# Shaping a minibinder against a HIT domain-containing protein from Oxalobacteraceae

Target sequence, possibly one domain of the full protein: MASGKCVFCEILAGRLPAEVVYRDESCIALLDAFPVTRGHLLLIPHLHAQHIEELPAQTVTHLFRLGAEFSSALRKNKEIPATNLMLNNGKAANQHVPHVHLHVVPRRNGDSLWVIWRFFTRFFNPLSYLGRKRRMARDAAYVRNLLDGVRAN

Starting minibinder: SSSSYEKMASVILRIFPKVNDDEKDIEYLKKYLKKEEGNYFIVLTNFIDYLYDKVPSEEEFDELVAELFDELFN

A model of the two together, with the target as the first chain:
Amino acid sequence: MASGKCVFCEILAGRLPAEVVYRDESCIALLDAFPVTRGHLLLIPHLHAQHIEELPAQTVTHLFRLGAEFSSALRKNKEIPATNLMLNNGKAANQHVPHVHLHVVPRRNGDSLWVIWRFFTRFFNPLSYLGRKRRMARDAAYVRNLLDGVRAN
Amino acid sequence: SSSSYEKMASVILRIFPKVNDDEKDIEYLKKYLKKEEGNYFIVLTNFIDYLYDKVPSEEEFDELVAELFDELFN
């Protein structure tokens, strides 16, 4: 377990709250508190590693397999025809938490300029904290319903 | 520009309770609008981003943004 400075390690230890929508023996999935789009998920290995090459190969394989399964489940919603799967490997690539996490970002037709805007602005809005708990709970229920049937492996 | 900002602030205060009626959050919003007086585009974009985060569907978001712009430009 890494130091107390890693927010994902604190969440995994149960010391910080998060809207966890999936868990298995090697990974959890939670809602991003500052989503690019509604339903933006983070897939996070239990093992603390800053860079993907520091993880066991089977953990990396499992992480991306889950990403593909979550993408398929999210796309059951006709309003989500696509997803981005993104992993920022290192601070220079905008890895804001030094713990490997795979982003799964739901996409809507015609949302490219909005998504680019959100990608750069999502952390800097003072209003973002207003009603966050209610939003996170609502989005968690929505995502859990879409993810129904995704199996741990 | 001060007049335009005040109009925008009043419109924001009318729309915000439609998506969040928590009294403490409305008070925070009022303080934010006063603190940022004159910063028209920053406030407008932060409010639109907020609406996107809060509203449960893309269709409701589009409707609220349309209402916002209609009120700002009438």

The site combines exposed hydrophobic side chains with many arginines. Target Trp114 and Trp117 lie on a helix beside Arg118, and Asn125, Pro126, Leu127 and Leu130 form a neighboring patch. Target Arg38, Arg108, Arg134, Arg135 and Arg138 add positive charge. The 74-residue binder lays its third helix across this surface, with the other helices making contacts alongside.

Nothing here is measured; every structure and effect is a computed prediction. Mutations always refer to the binder.

## Trial 1: Phe16Ile and Asp53Asn

Phe16, in helix 1, packs against target Leu130, and Asp53, in helix 3, forms a salt bridge with target Arg118. Should both mutations be made, recognition of the target is predicted to deteriorate. Ile16 has no lasting contact, and Asn53 only grazes the target. Losing either the ring's reach or the charge pair could be responsible, and the starting design remains the running best.

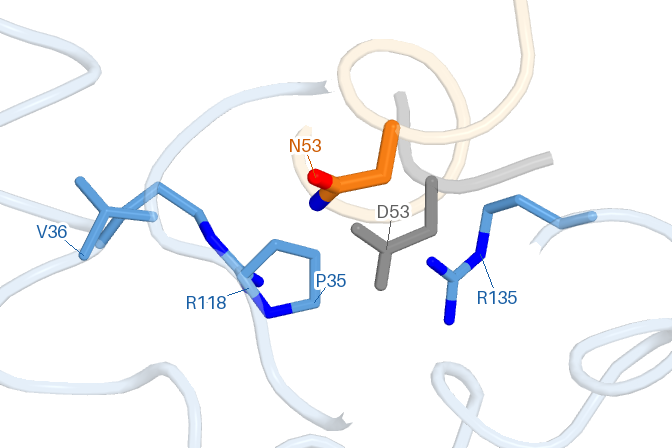
Asp53Asn near target Pro35, Val36, Arg118 and Arg135, with the old side chain gray, the new one orange and target residues blue. Here and below, any dashes link polar atoms that lie close in one sampled model; some don't hold up in repeat predictions, and the text doesn't count them.

## Trial 2: Tyr52Glu

Tyr52, in helix 3, rests against target Thr37, Trp114 and Arg118. Tyr52Glu, when placed in the running best, shifts predicted binding sharply for the worse. The variant has no reliable pose from which to read contacts. A carboxylate probably cannot replace a broad ring against tryptophan, even with arginine nearby.

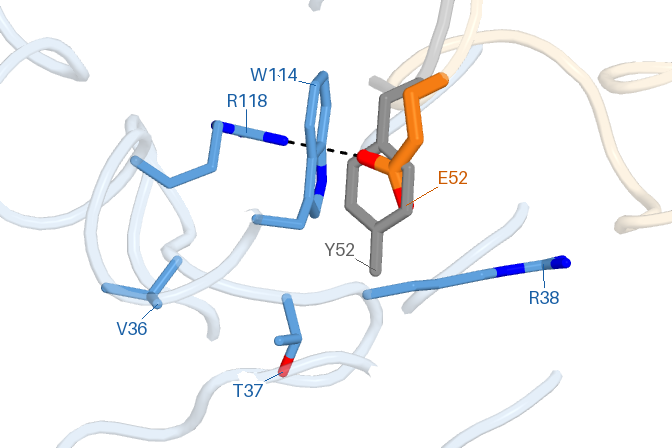
Tyr52Glu with target Thr37, Arg38, Trp114 and Arg118.

## Trial 3: Thr45Met and Asp49Ala

In helix 3, Thr45 touches target Trp117, while Asp49 hydrogen-bonds to target Trp117 and Thr121 and pairs with Arg118. The double variant is predicted to bind the target more avidly than the running best. Met45 keeps the Trp117 contact, and Ala49 only brushes target Trp114, Arg118 and Asn125. Methionine may fit the indole better, or the aspartate may have cost more to desolvate than its bonds repaid. Their shares cannot be separated, and both carry forward.

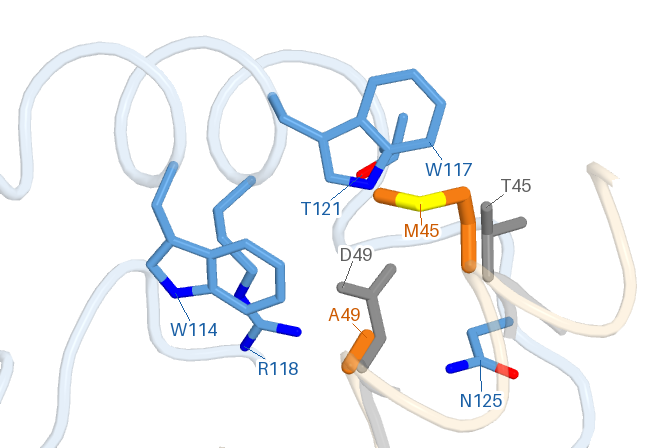
Thr45Met and Asp49Ala with target Trp114, Trp117, Arg118, Thr121 and Asn125.

## Trial 4: Tyr50Val

Tyr50, in helix 3, spans target Leu127 and Leu130. With Tyr50Val, recognition of the target is expected to deteriorate. Valine reaches only Leu127, and although binder Lys54 gains a hydrogen bond to the Leu130 backbone, the short side chain probably leaves the leucine patch poorly covered.

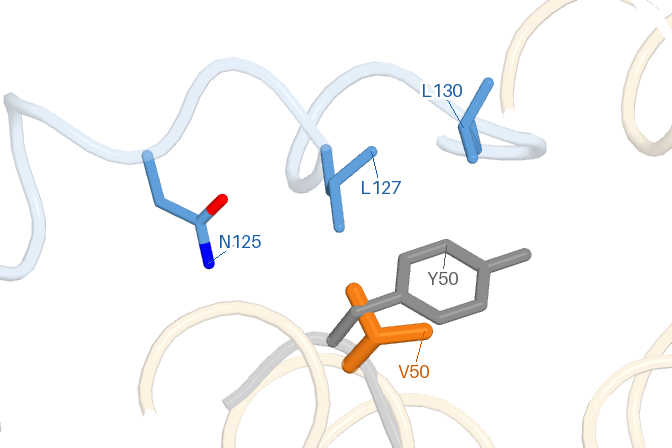
Tyr50Val with target Asn125, Leu127 and Leu130.

## Trial 5: Tyr52Phe, Lys54Glu, Val55Asp and Pro56Leu

Tyr52 contacts target Thr37 and Trp114. At the end of helix 3 and in the following loop, Lys54, Val55 and Pro56 all meet target Arg138, and Pro56 also makes a backbone hydrogen bond to target Arg38. Together these mutations shift modelled binding unfavorably.

Glu54 forms salt bridges with target Arg134 and Arg135, and Asp55 with Arg38 and Arg138. However, Phe52 loses Thr37, Leu56 has no steady contact, and binder Glu58 parts from target Arg108. The new charge pairs apparently do not make up for the disturbed fit.

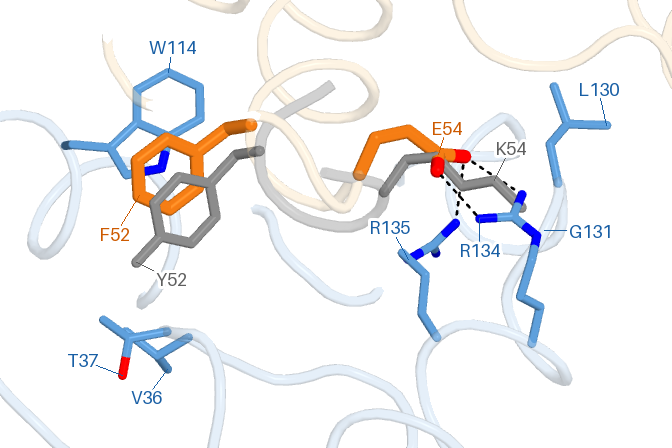
Lys54Glu and Tyr52Phe with target Thr37, Trp114, Arg134 and Arg135.

## Trial 6: Phe41Ile, Tyr50Phe, Tyr52Phe and Pro56Glu

Phe41, in helix 3, packs against target Trp117. Tyr50 covers both target leucines, Tyr52 meets Thr37 and Trp114, and Pro56 meets Arg38 and Arg138. This variant is predicted to bind less avidly than the running best. Phe52 and Glu56 preserve their predecessors' contacts, but Ile41 loses Trp117, Phe50 loses Leu130, and the bridge from binder Glu58 to target Arg108 breaks. Thinner hydrophobic packing is a plausible cause, though no single mutation can be blamed.

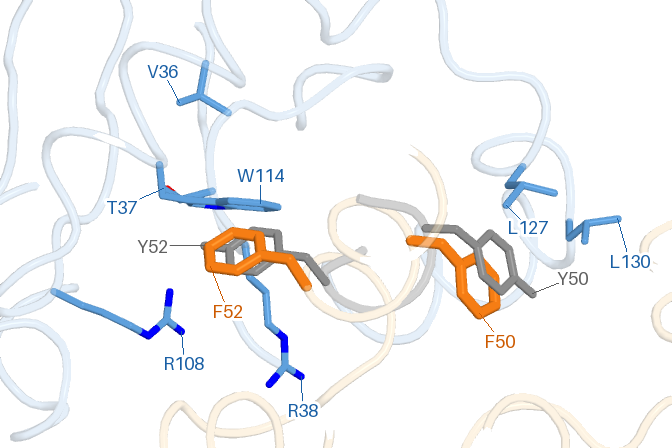
Tyr50Phe and Tyr52Phe with target Thr37, Trp114, Leu127 and Leu130.

## Trial 7: Asp25Ala

Asp25, in helix 2, lies against target Leu130. Should Asp25Ala be made, predicted recognition continues essentially unaltered. Alanine scarcely reaches the leucine, and a few contacts shift elsewhere. The aspartate seems to contribute little in this background, but it stays, as the running best is unchanged.

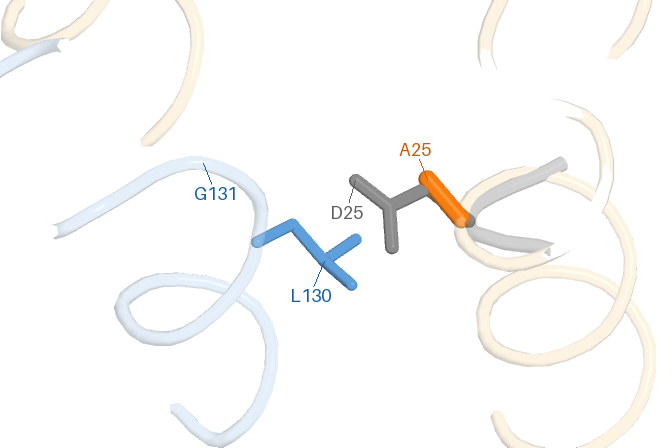
Asp25Ala with target Leu130 and Gly131.

## Trial 8: Asn46Lys

Asn46, in helix 3, packs against target Asn125 and shares a backbone hydrogen bond with it. Asn46Lys, when placed in the running best, causes a large unfavorable shift in predicted binding. Lysine keeps both contacts and even adds a hydrogen bond to the backbone of target Phe124, so the contacts do not explain the loss. A long cation may be costly to accommodate against such a positive surface.

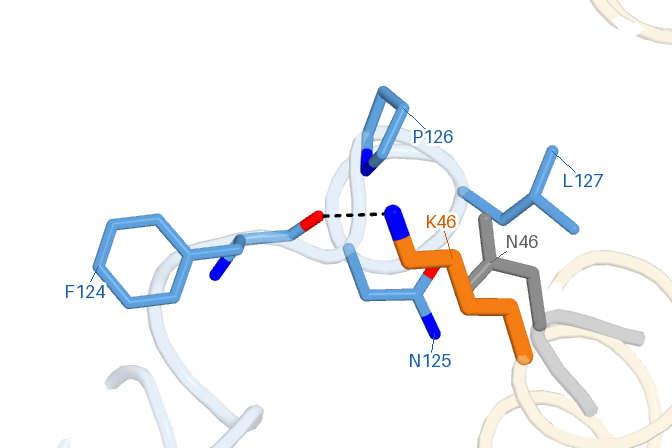
Asn46Lys with target Phe124, Asn125, Pro126 and Leu127.

## Trial 9: Lys54Phe

Lys54 makes a backbone hydrogen bond to target Arg138. The Lys54Phe variant is expected to bind more avidly than the running best. Phenylalanine keeps that bond and packs against target Gly131 and Arg135. Elsewhere, binder Asn20 gains a hydrogen bond to target Arg134, Asp25 bonds to the Gly131 backbone, and Ala49 settles against target Trp114.

The likely benefit is twofold: a positive charge leaves an arginine cluster, and a flat ring covers the surface that glycine leaves open. Phe54 carries forward.

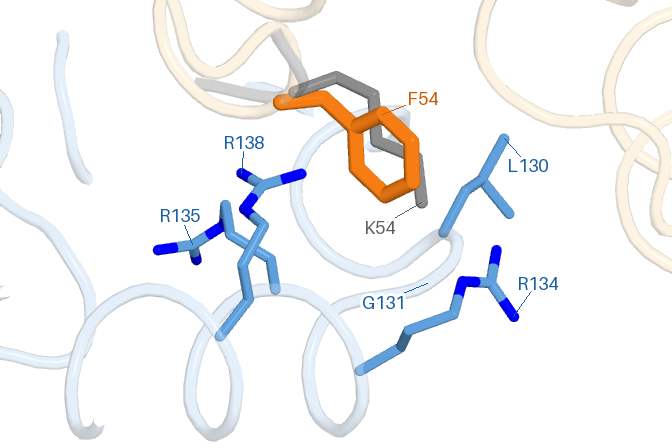
Lys54Phe with target Gly131, Arg134, Arg135 and Arg138.

## Trial 10: Ala49Val

Ala49 now sits against target Trp114. If it becomes valine, recognition is predicted to deteriorate. Val49 touches both Trp114 and target Arg118, but binder Tyr52 loses target Thr37. Space here appears tight, and the branched side chain may nudge the helix out of its seat.

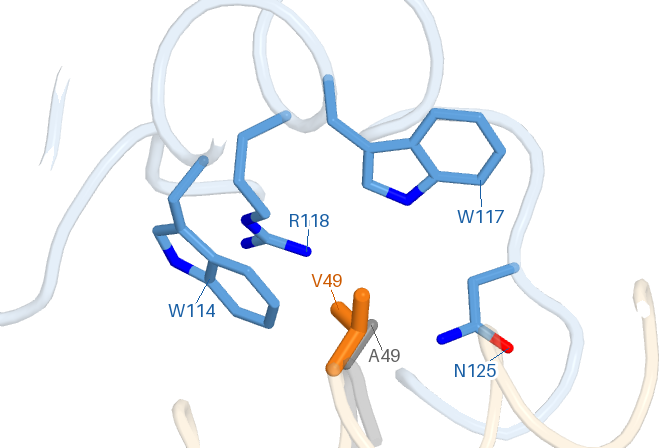
Ala49Val with target Trp114, Trp117, Arg118 and Asn125.

## Trial 11: Asp25Asn, Phe47Met, Phe54Leu and Pro56Ile

Asp25 meets target Leu130 and Gly131, Phe47 in helix 3 meets Leu127, Phe54 covers Gly131 and Arg135, and Pro56 meets Arg38 and Arg138. These mutations together shift computed binding strongly for the worse. Met47 retains Leu127, but Leu54 loses the ring's packing, Asn25 and Ile56 lose their hydrogen bonds, and binder Leu29 leaves target Leu127. Several losses probably add up, and hydrophobicity alone may not suffice at position 54.

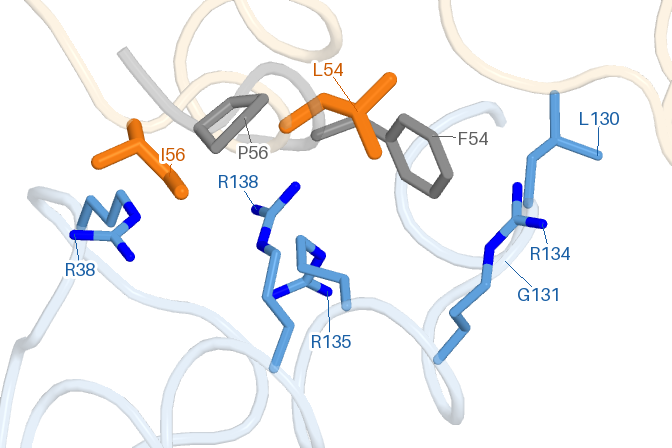
Phe54Leu and Pro56Ile with target Arg38, Gly131, Arg135 and Arg138.

## Trial 12: Ser2Lys, Tyr28Phe, Tyr40Phe and Asn46Asp

Ser2 and Tyr40 have no persistent target contact. Tyr28, in helix 2, packs against target Leu130, and Asn46 against target Asn125. This variant is predicted to bind more avidly than the running best.

Phe28 reaches target Pro126 as well as Leu130, Asp46 keeps the Asn125 contacts, and Lys2 and Phe40 stay clear of the target. Wider nonpolar packing at 28 could help, as could negative charge at 46, which would fit the result with lysine there. Neither is isolated, and all four carry forward.

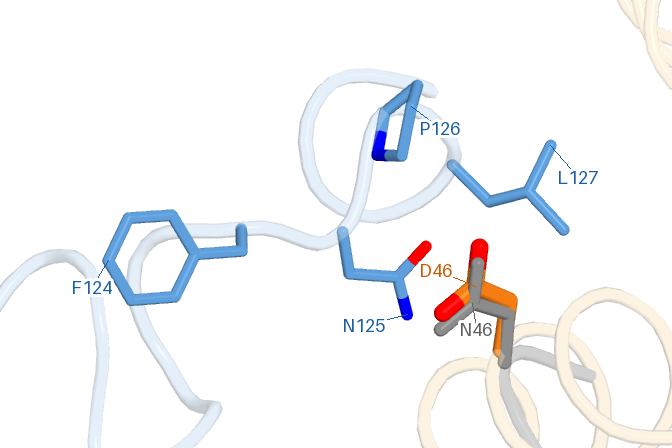
Asn46Asp with target Phe124, Asn125, Pro126 and Leu127.

## Trial 13: Phe61Tyr

Phe61, in helix 4, touched target Trp114 at the start but has no steady contact in the running best. With Phe61Tyr, recognition is expected to continue much as before. Tyrosine also stays off the target, presumably leaving its hydroxyl little to do. Phe61 is retained.

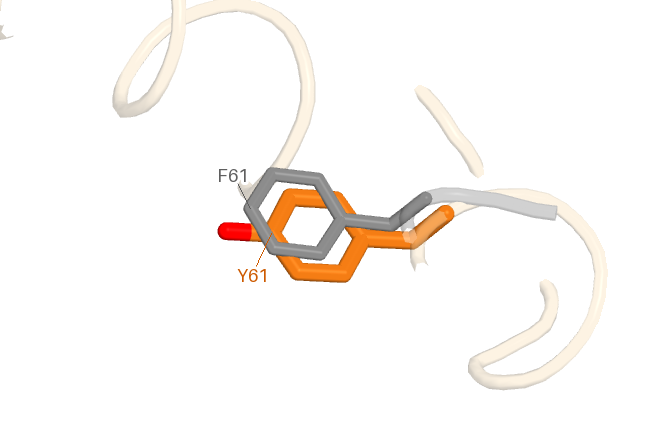
Phe61Tyr, with no target residue near enough to draw.

## Trial 14: Asp25Glu, Ile48Gln, Phe54Tyr and Glu58Arg

Asp25 meets target Leu130 and Gly131, Ile48 in helix 3 packs against Trp114, and Phe54 covers Gly131 and Arg135. Glu58, in helix 4, pairs with target Arg108 while lying near Glu79. Placed in the running best, these mutations shift predicted binding very unfavorably.

Glu25 and Tyr54 both gain polar contacts with target Arg134. Arg58, however, trades the salt bridge for a hydrogen bond to the backbone of target Asn109, and Gln48 puts an amide against Trp114. Binder Leu29 and Ala49 also lose their packing. The charge reversal and the more polar tryptophan contact are plausible culprits.

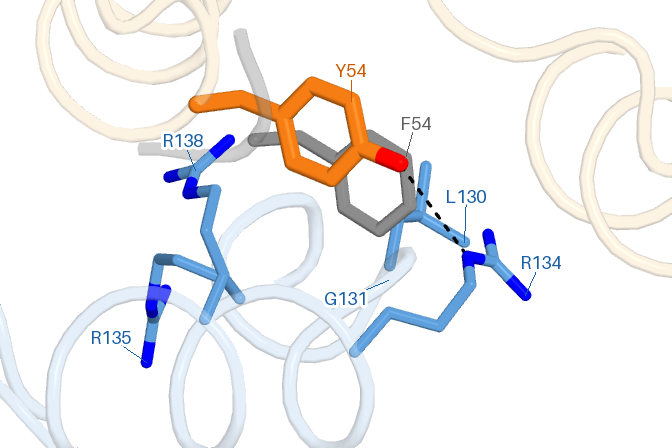
Phe54Tyr with target Gly131, Arg134, Arg135 and Arg138.

## Trial 15: Phe47Gly, Ala49Gln, Phe54Tyr and Glu58Gln

Phe47 packs against target Leu127, Ala49 against Trp114, and Phe54 against Gly131 and Arg135, while Glu58 pairs with Arg108. The variant is expected to bind far less avidly than the running best.

Gly47 hardly meets Leu127, and binder Phe16 and Leu29 lose the target leucines too. Gln49 contacts Trp114, Trp117 and Arg118, Tyr54 bonds to Arg134 but leaves Gly131, and Gln58 holds Arg108 by a hydrogen bond alone. Glycine may both open a cavity and weaken helix 3, while glutamine may crowd position 49.

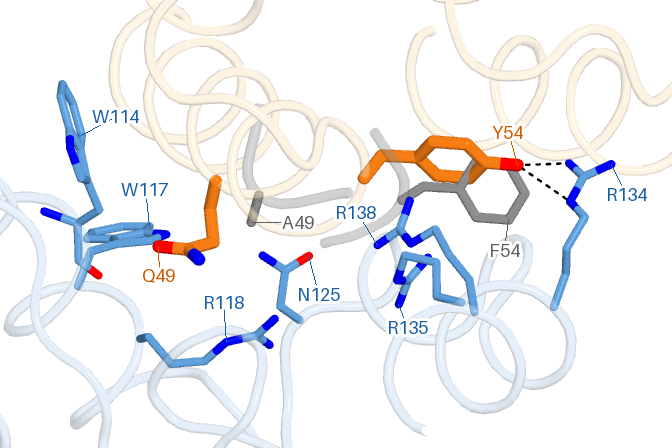
Phe54Tyr and Ala49Gln with target Trp114, Trp117, Arg118, Arg134 and Arg135.

## Trial 16: Glu59Lys and Phe69Leu

Both residues lie in helix 4, without lasting target contacts. Should these mutations be made, predicted recognition stays about the same. Neither replacement engages the target, which probably explains why even a charge reversal is tolerated. Neither is kept.

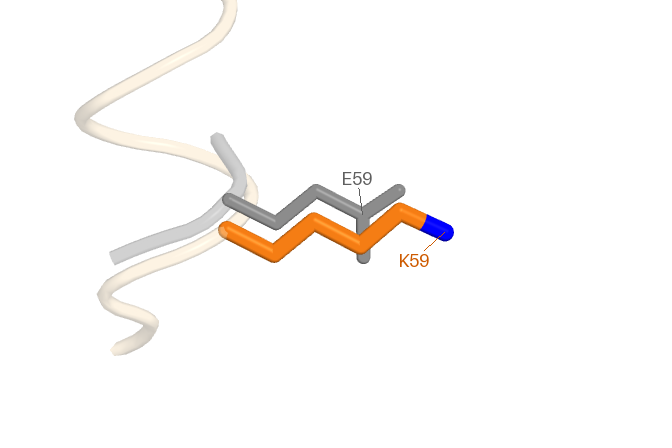
Glu59Lys, with no target residue within drawing distance.

## Trial 17: Phe28Tyr, Met45Ile, Asp46Asn and Glu58Asp

Phe28 touches target Pro126 and Leu130, Met45 touches Trp117, Asp46 meets Asn125, and Glu58 pairs with Arg108. This set, which restores the starting residues at 28 and 46, shifts modelled binding unfavorably.

Ile45 and Asn46 keep their contacts, and Asp58 bridges both target Arg38 and Arg108. Tyr28 loses Pro126, though, and binder Phe41 loses target Trp117. The result is consistent with a preference for Phe28 or Asp46, but the other two mutations could also account for it.

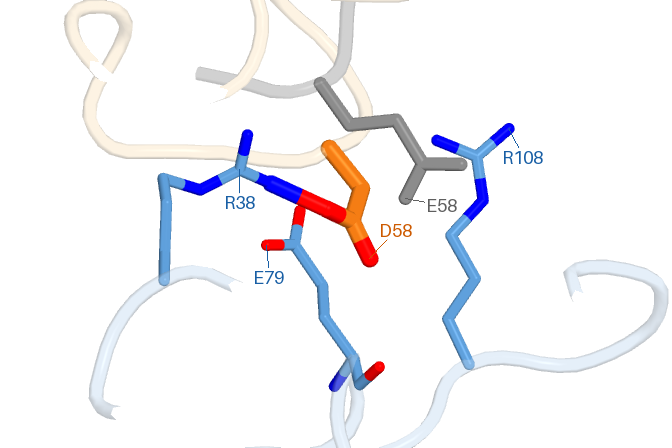
Glu58Asp with target Arg38, Glu79 and Arg108.

## Trial 18: Asp46Val, Tyr50Val, Tyr52Gln and Pro56Leu

Asp46 meets target Asn125, and Tyr50 covers Leu127 and Leu130 while bonding to the latter's backbone. Tyr52 contacts target Thr37 and Trp114, and Pro56 meets Arg38 and Arg138. This variant is predicted to bind much less avidly than the running best. Its placement is too uncertain to assign contacts. Removing both tyrosines probably strips away central packing, in keeping with their earlier single mutations.

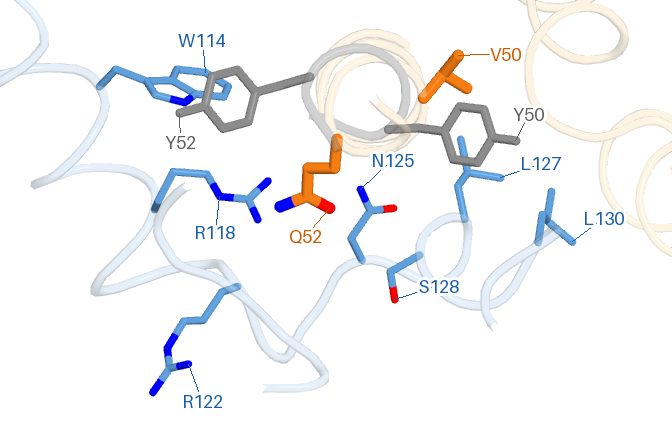
Tyr52Gln and Tyr50Val, overlaid on the earlier design's pose, with target Trp114, Arg118, Leu127 and Leu130.

## The final design

The best design overall comes from trial 12 and carries Ser2Lys, Tyr28Phe, Tyr40Phe, Thr45Met, Asn46Asp, Asp49Ala and Lys54Phe. Its interface is confidently modelled, and it is predicted to bind far better than the start.

Final sequence: SKSSYEKMASVILRIFPKVNDDEKDIEFLKKYLKKEEGNFFIVLMDFIAYLYDFVPSEEEFDELVAELFDELFN

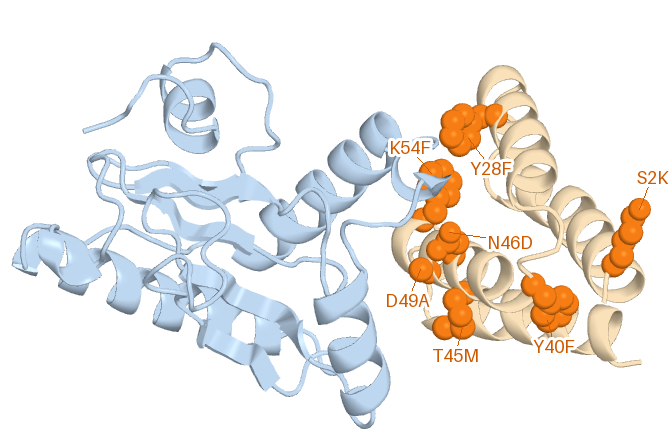
The final complex, with the target pale blue, the binder pale orange and side chains that differ from the start as orange spheres.

## What this target wants from a binder

The predictions favor a helix 3 that presents large, mostly aromatic side chains. Single mutations give the clearest support to binder Tyr50 across target Leu127 and Leu130, Tyr52 against target Thr37 and Trp114, and Phe54 over target Gly131 and Arg135. Among these rings, position 49 does best small, as alanine.

The supporting positions are known mainly from combined mutations. Binder Phe41, Met45 and Ile48 cover the target's tryptophans, while Phe16, Phe28, Leu29, Tyr32 and Phe47 enclose its proline and leucine patch. The favored design also has Asp46 beside target Asn125, acids at 53 and 58 paired with target Arg118 and Arg108, and Pro56 in the loop. Binder positions 25, 59, 61 and 69 tolerate some change.

The predictions argue against lysine at 46 or 54, added bulk at 49, and replacing the central rings with small or polar side chains. Extra salt bridges and hydrogen bonds repeatedly fail to rescue variants that lose packing, so charge appears most useful once the hydrophobic fit is in place.